Nanobody substitutions against a DUF1934 family protein

The target was a DUF1934 family protein from Erysipelotrichaceae.

Target sequence: MTPFIVLKDLTNDEVVYEGEGTIRTQGGLQVIEFGGKDGAFRYSFDDRHCEITSRQEVTVHLNVGLDPVSHGWIDTPYGRIDVETFTKKYEIQNNVVEVAYTLSLHGNEQLFHFKLEIQEKE

Starting nanobody, numbered sequentially along the chain: EVQLVESGGGQVETGGSLRLSCQASGSYSLILVMAWFRQRPGKEREFVATISFSDDSTTYGSSVKGRFTISRDNAKSTVYLQMNSLKPEDTAVYYCYALEYRSSSWGQGTQVTVSS

Predicted structure:
């Protein structure tokens, strides 16, 4: 079964990805992977926590969930950058994972709000 | 994506100084790093200097270390490249670069010409 994945950026009202992906269970977590020529994404999650990895020009490793303060990092060609996340929303409903969080970096912060939808195509 | 606007390029004599500026504007994402690159005539684009927005640490290419200084305005997403003791081999198009959370951006470049 090849699920259809839609990742939306709700802050900018944009579709970041729309296409096929994979879903599996690993160690009690649901793992969704998807991507193409413009990047690769992995959401590994249960009802309390989601580890997000994205690989584009940088590789981002984030933790979001019901424990709102967490740590992540970003690997860049110019070194690793540690970040803090503050989760504003973590909801799983049916086939939708919705996350909202802020990233904080040395006097700057940015809100990110994403909706990951899994659709089954007949 | 940010928009990058460079300024400060021009012509200068050997031993002179120039200061380049790059201002990031537009739809912001979280900027991680800003940098300067250059392309000398007949050469590939090469690294000049970078500044991390996480801790303001800097790095420099070996050919410019000790002569060039990258800095930024902490209240704005603006970086500067102070270029001192300029040599004819510093003649190049200088490009501003911003590395963001989900993307990167290049400026259009500004010409620096160092005459003998």
């Amino acid at each position: 079964m090849t699920p259809f994945i839609v990742l939306k950026d709700l802050t900018n009202d944009e579709v970041v990805y729309e296409g096929e992906g994979t879903i599996r269970t690993q160690g009690g977590l649901q793992v969704i992977e998807f991507g193409g020529k413009d990047g690769a994404f992995r959401y590994s999650f249960d009802d309390r926590h989601c580890e997000i990895t994205s690989r584009q020009e940088v590789t981002v490793h984030l933790n979001v969930g019901l424990d709102p303060v967490s740590h992540g990092w970003i690997d860049t060609p110019y070194g690793r950058i540690d970040v803090e996340t503050f989760t504003k929303k973590y909801e799983i409903q049916n086939n939708v994972v919705e996350v909202a969080y802020t990233l904080s970096l040395h006097g700057n912060e940015q809100l990110f709000h994403f909706k990951l939808e899994i659709q089954e195509k007949e | 994506e940010v928009q990058l606007v460079e300024s400060g390029g021009g012509q200068v004599e050997t031993g002179g100084s120039l200061r380049l500026s790059c201002q990031a504007s537009g739809s912001y994402s979280l900027i991680l790093v800003m940098a300067w690159f250059r392309q000398r005539p007949g050469k590939e684009r090469e690294f000049v200097a970078t500044i991390s927005f996480s801790d303001d640490s800097t790095t420099y290419g070996s050919s410019v270390k000790g002569r060039f200084t990258i800095s930024r305005d902490n209240a704005k997403s603006t970086v500067y490249l102070q270029m001192n003791s300029l040599k004819p081999e510093d003649t190049a198009v200088y490009y501003c670069y911003a590395l963001e959370y989900r993307s990167s951006s290049w400026g259009q470049g500004t010409q620096v010409t160092v005459s003998s």

All structures and binding effects were predicted by computation, and none was measured.

The first mutant combined S29D in CDR1 with Y101I and S103E in CDR3. S29 had grazed target Q110, and S103 target E57. The nanobody's Y101 had rested against target V60, L62, I74, L103 and F112 and hydrogen-bonded to the target's own Y101. Predicted affinity increased, making this mutant the reference, the design to beat. D29 and the L30 backbone now hydrogen-bonded to target Q110, while I101 kept target I74 and F112, and E103 remained peripheral. The new bonds may have helped, but no substitution could be credited alone.

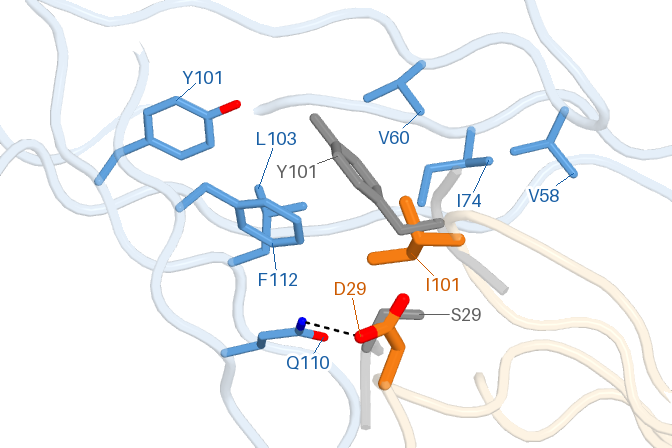
Y101I and S29D near target I74, Q110 and F112, with old side chains gray, new ones orange and target residues blue. Only one of the repeated predictions is pictured each time, with dashes for its possible hydrogen bonds; some don't hold up in repeat predictions, and the text doesn't count them.

E103G then removed a side chain that only skimmed target E57. The mutant came out ahead in the prediction and became the reference. G103 made little contact itself, but nanobody Y97 gained a hydrogen bond to target E57. Greater loop flexibility, or one less negative charge nearby, may have allowed this.

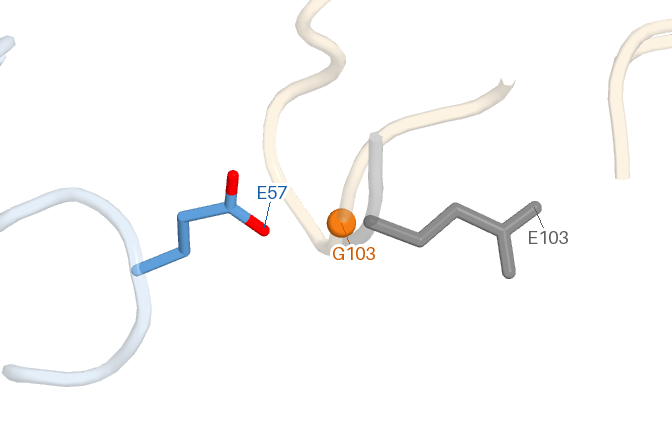
E103G beside target E57.

G103A added a methyl group at the same lightly touching position. Predicted affinity decreased. Alanine hardly met the target, yet the bond from Y97 to target E57 disappeared, as did contacts of L30 and R102. Since alanine is also uncharged, glycine's advantage probably lay in its backbone freedom.

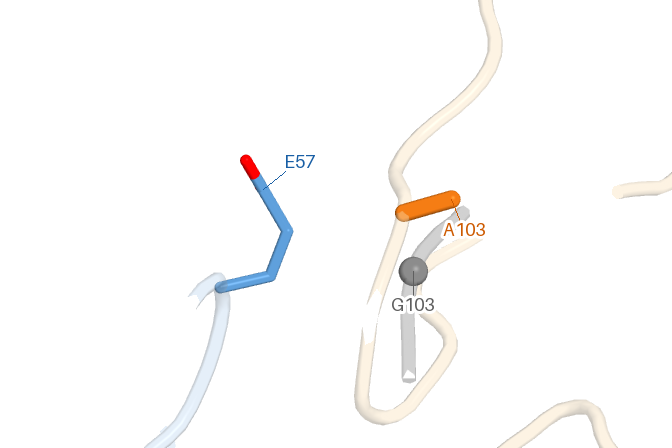
G103A beside target E57.

V33A shortened a CDR1 residue that leaned on target Y78. This was expected to reduce affinity. Alanine scarcely reached the ring, suggesting that valine's extra carbons supplied useful hydrophobic contact.

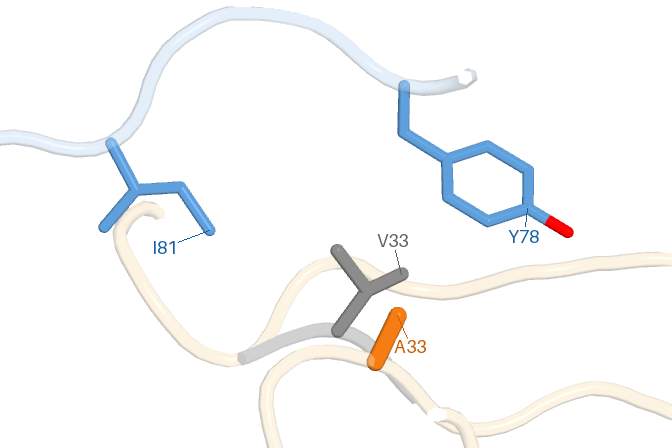
V33A near target Y78 and I81.

L30V altered a CDR1 leucine that lay against target L103, N108, E109 and Q110, with a backbone hydrogen bond to the last. The substitution was predicted to weaken binding. Valine picked up target L105 but lost L103 and Q110, including the bond. Although still hydrophobic, it was probably too short to hold the loop as leucine had.

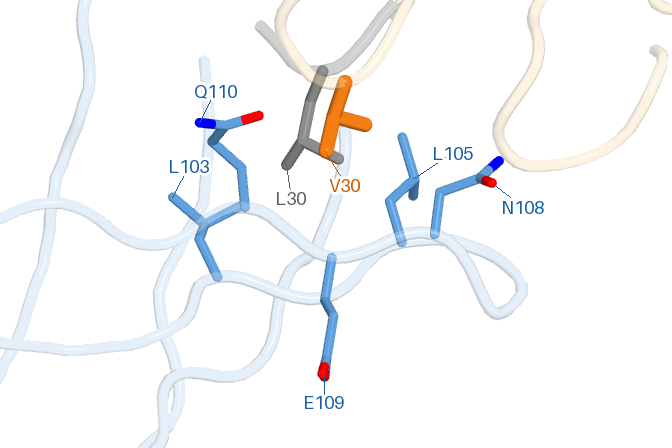
L30V among target L103, L105, N108, E109 and Q110.

L32K, G103R and S104K introduced three positive charges together. L32 in CDR1 had sat against target V58, I74 and I81, G103 had been near target E57, and S104 had hydrogen-bonded to it. Predicted affinity fell sharply, and no reliable binding arrangement emerged. Lysine on a hydrophobic patch was a plausible cause, though both CDR3 changes also replaced small residues with long ones.

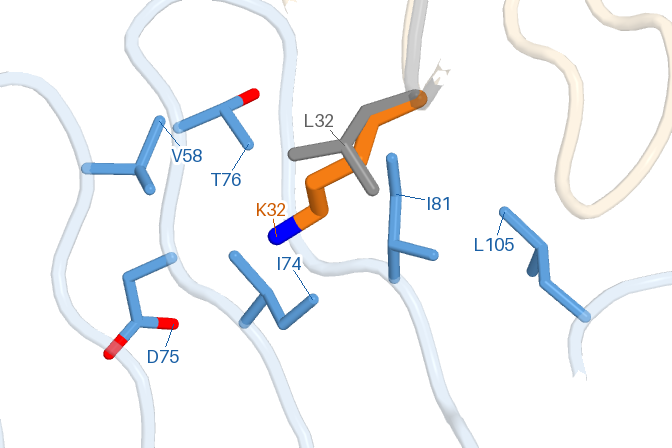
L32K laid onto the reference's pose, near target V58, I74 and I81.

D29F and L32F replaced the aspartate bonded to target Q110 and the leucine against target V58, I74 and I81. The pair came out behind in the prediction. F29 lost the hydrogen bonds, F32 kept target I74 and I81 but not V58, and several CDR3 contacts vanished. Either ring could have unsettled the fit.

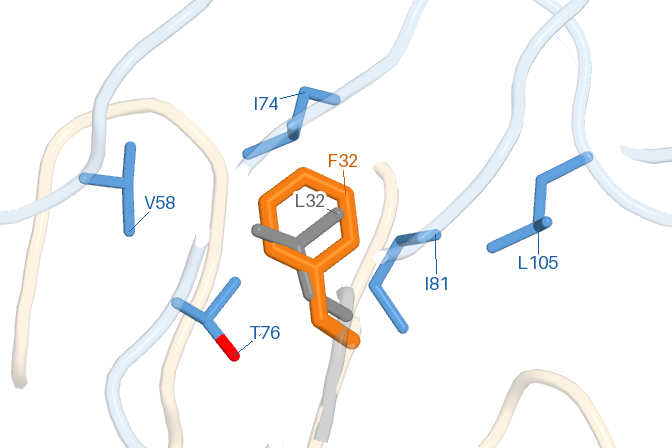
L32F near target V58, I74 and I81.

The next mutant carried L30V, L32Y and, in CDR2, S54Y. The leucines had covered the surface from target V58 to Q110, and S54 had touched target I81 and L105. Binding was predicted to weaken greatly, and the nanobody could not be placed with confidence. L30V had already been unfavorable alone, and two bulky tyrosines may have added crowding.

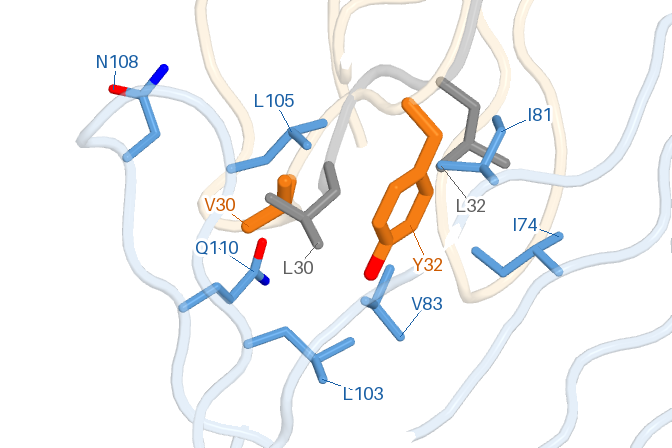
L32Y and L30V near target I74, I81, L103 and Q110.

D29S gave up the aspartate bonded to target Q110, while E100L replaced a CDR3 residue that just brushed target V58. Predicted affinity was essentially unchanged, and the reference stayed. S29 and L100 made only marginal contact, and L30 and R102 lost some of theirs. Unless the substitutions offset each other, the bonds from D29 mattered less than their appearance suggested.

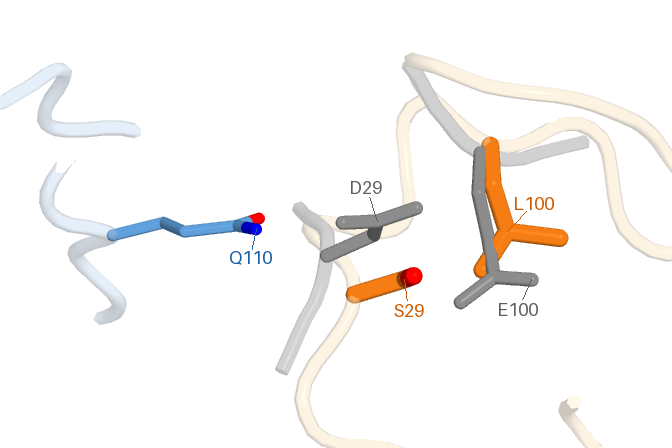
D29S and E100L, with target Q110.

L32D on its own placed an acid where leucine met target V58, I74 and I81. It was expected to reduce affinity severely, and the model found no dependable complex. Burying a carboxylate among nonpolar side chains strips away its water without providing a partner, which likely explained the result.

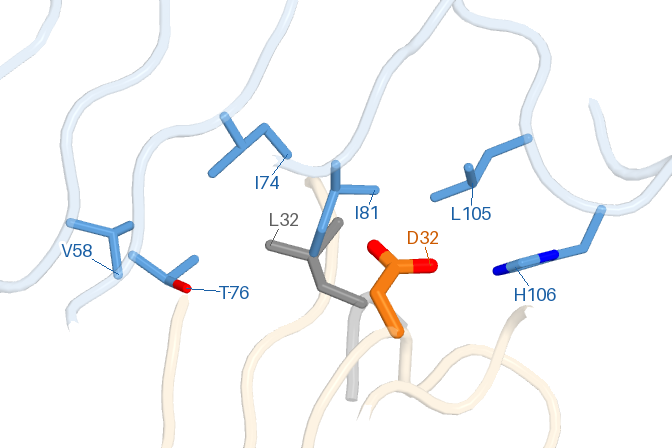
L32D near target V58, I74 and I81.

L30I was paired with L99E. L30 had lain along target L103 and N108 to Q110, and L99 in CDR3 against target E57, V58, T76 and Y78. This mutant came out far behind in the prediction. I30 preserved much of leucine's contact, including the backbone bond. E99, however, lost target T76 and Y78 and brought its charge close to target E57, while Y97 lost its hold on target E57 and Y78. Repulsion and lost packing at position 99 seemed the likelier cause.

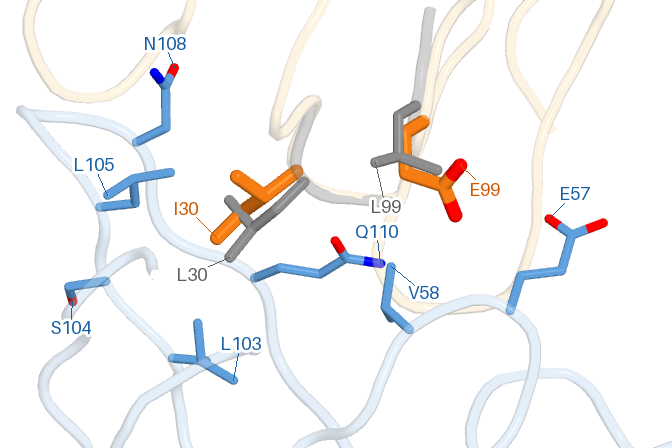
L30I and L99E near target E57, V58, L103 and Q110.

R102L replaced a CDR3 arginine that formed a salt bridge with target D9 and leaned on target F112. Predicted affinity decreased steeply. Leucine retained the F112 contact but could not pair with the acid. L30 also lost its backbone bond, and new contacts with target H106 did not compensate. The charged tip of arginine probably anchored this edge of the interface.

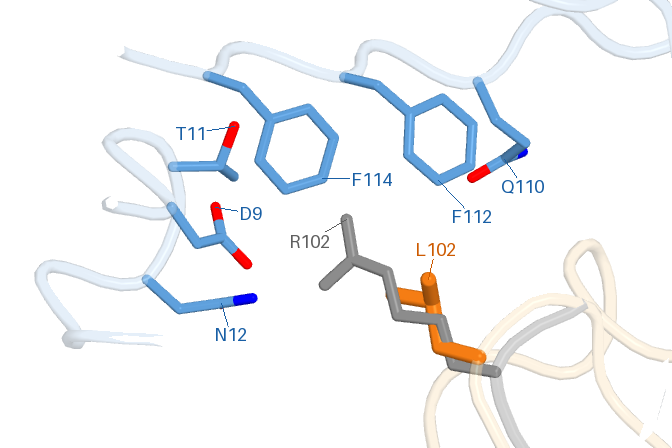
R102L near target D9 and F112.

L99A trimmed the leucine lying against target E57, V58, T76 and Y78. It was predicted to weaken binding greatly, leaving no trustworthy placement. With no charge introduced, this pointed to a need for hydrophobic bulk at position 99.

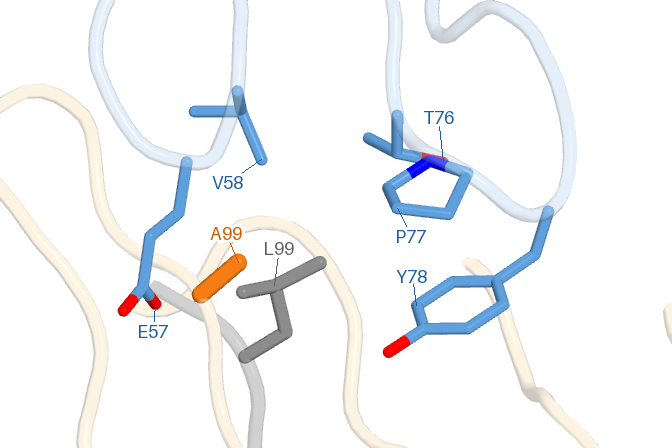
L99A near target E57, V58, T76 and Y78.

D29N swapped the acid bonded to target Q110 for its neutral amide. The prediction put it about level with the reference, which was retained. Asparagine still hydrogen-bonded to target Q110, so the negative charge appeared dispensable.

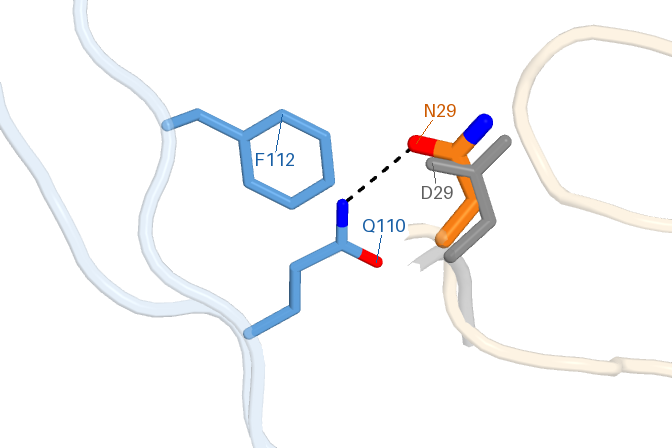
D29N near target Q110 and F112.

Y28A and S54G shrank two residues. Y28 in CDR1 had bonded to target Q110 through its backbone, and S54 had touched target I81 and L105. Predicted affinity increased, and this mutant became the reference. A28 had little contact, while the G54 backbone formed a hydrogen bond to target H106. Glycine may have let CDR2 turn toward the histidine, although neither substitution was tested alone.

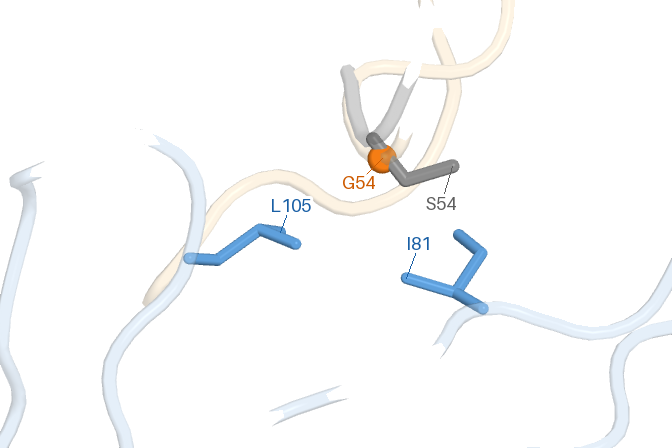
S54G near target I81 and L105.

L30Q put a polar side chain in place of the leucine against target L103 and N108 to Q110. This was expected to reduce affinity. Glutamine kept the backbone bond and touched target L105, but lost L103, N108 and E109. Like valine, it missed target L103, suggesting that both reach and nonpolar character mattered.

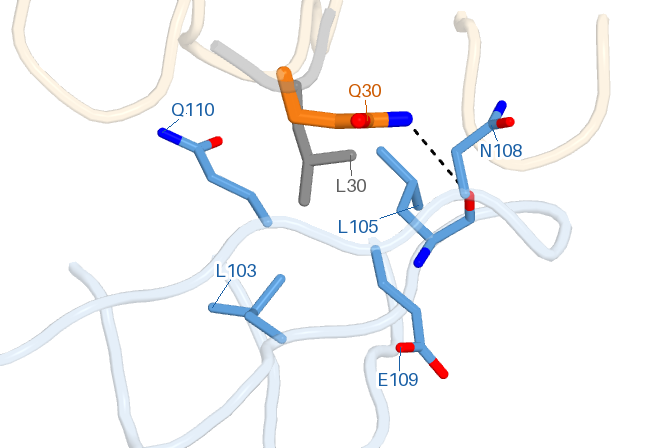
L30Q among target L103, L105, N108, E109 and Q110.

L32F, G54K and D56E were introduced together. L32 had contacted target V58, I74 and I81, G54 had bonded to target H106, and D56 in CDR2 had only grazed that histidine. The combination fell far behind in the prediction, with no credible docked structure. Enlarging positions 32 and 54, both close to the target, may have caused crowding.

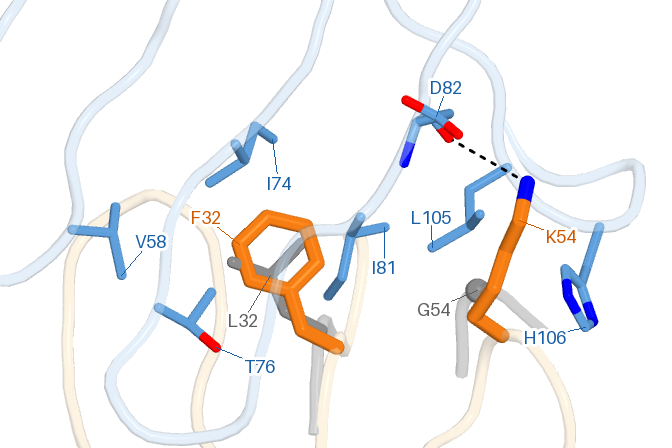
L32F and G54K near target I74, I81, L105 and H106.

Another mutant combined I31F, L32F and G54S. I31 in CDR1 had skimmed target L105, L32 had occupied its hydrophobic patch, and G54 had bonded to target H106. Predicted affinity decreased. F31 added little, F32 again missed target V58, and S54 traded the H106 bond for contact with target L105. These losses fitted a preference for leucine at 32 and glycine at 54, without separating the two.

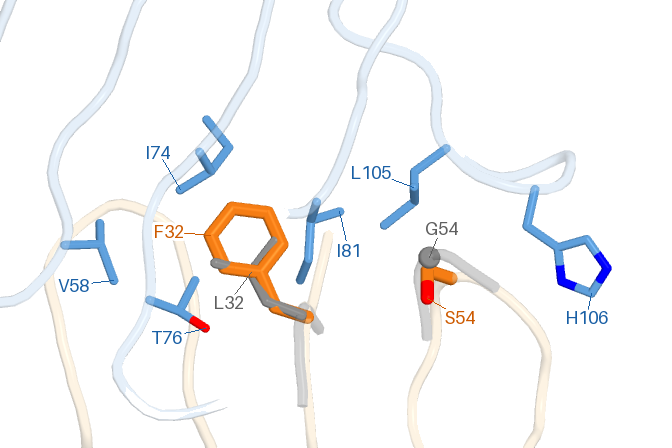
L32F and G54S near target V58, I81, L105 and H106.

L30N and S104Y replaced the leucine along target L103 and N108 to Q110 and the serine bonded to target E57. They were predicted to weaken binding markedly. N30 lost nearly all contact, and neighboring D29 let go of target Q110. Y104 touched target E57 without hydrogen-bonding to it. Both CDR1 and CDR3 thus seemed to lose a foothold.

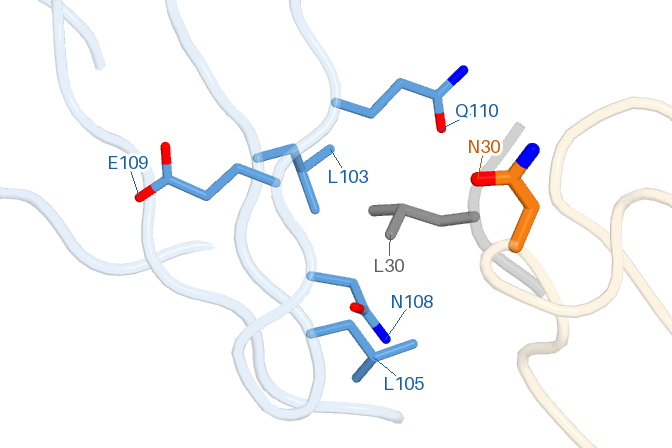
L30N near target L103, L105, N108, E109 and Q110.

The best design overall carried Y28A, S29D, S54G, Y101I and S103G. Its interface was modelled with confidence, and its predicted affinity was far above that of the starting nanobody.

Final sequence: EVQLVESGGGQVETGGSLRLSCQASGSADLILVMAWFRQRPGKEREFVATISFGDDSTTYGSSVKGRFTISRDNAKSTVYLQMNSLKPEDTAVYYCYALEIRGSSWGQGTQVTVSS

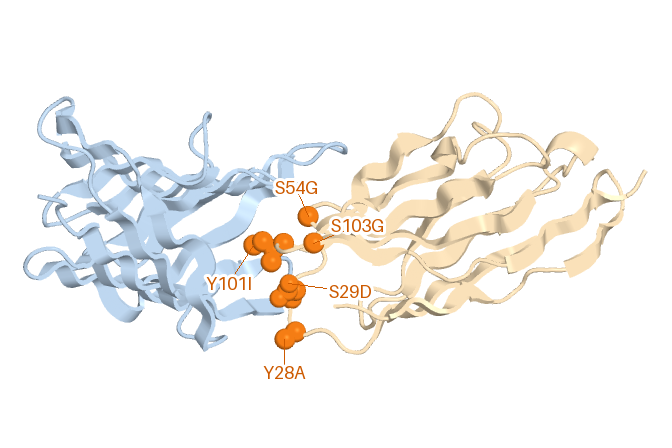
The final complex, with the target pale blue, the nanobody pale orange and side chains that differ from the start as orange spheres.

Against this target, the predictions favored a well-fitted hydrophobic center: nanobody L32 against target V58, I74 and I81, L99 and V33 against target Y78, and L30 reaching target L103. I101 extended this surface to target V60, I74 and F112, though its contribution was never isolated. Around the center, they favored R102 for its salt bridge to target D9, and designs in which Y97 and S104 hydrogen-bonded to target E57. Glycine was preferred at 103 and probably at 54, beside target H106, whereas position 29 accepted aspartate or asparagine about equally.

The predictions argued against charge at 32, shrinking 33 or 99, shorter or polar residues at 30, and losing the arginine at 102. Aromatic rings at 32, an acid at 99 and large residues at 54 or 104 also looked best avoided, though these were seen only alongside other substitutions.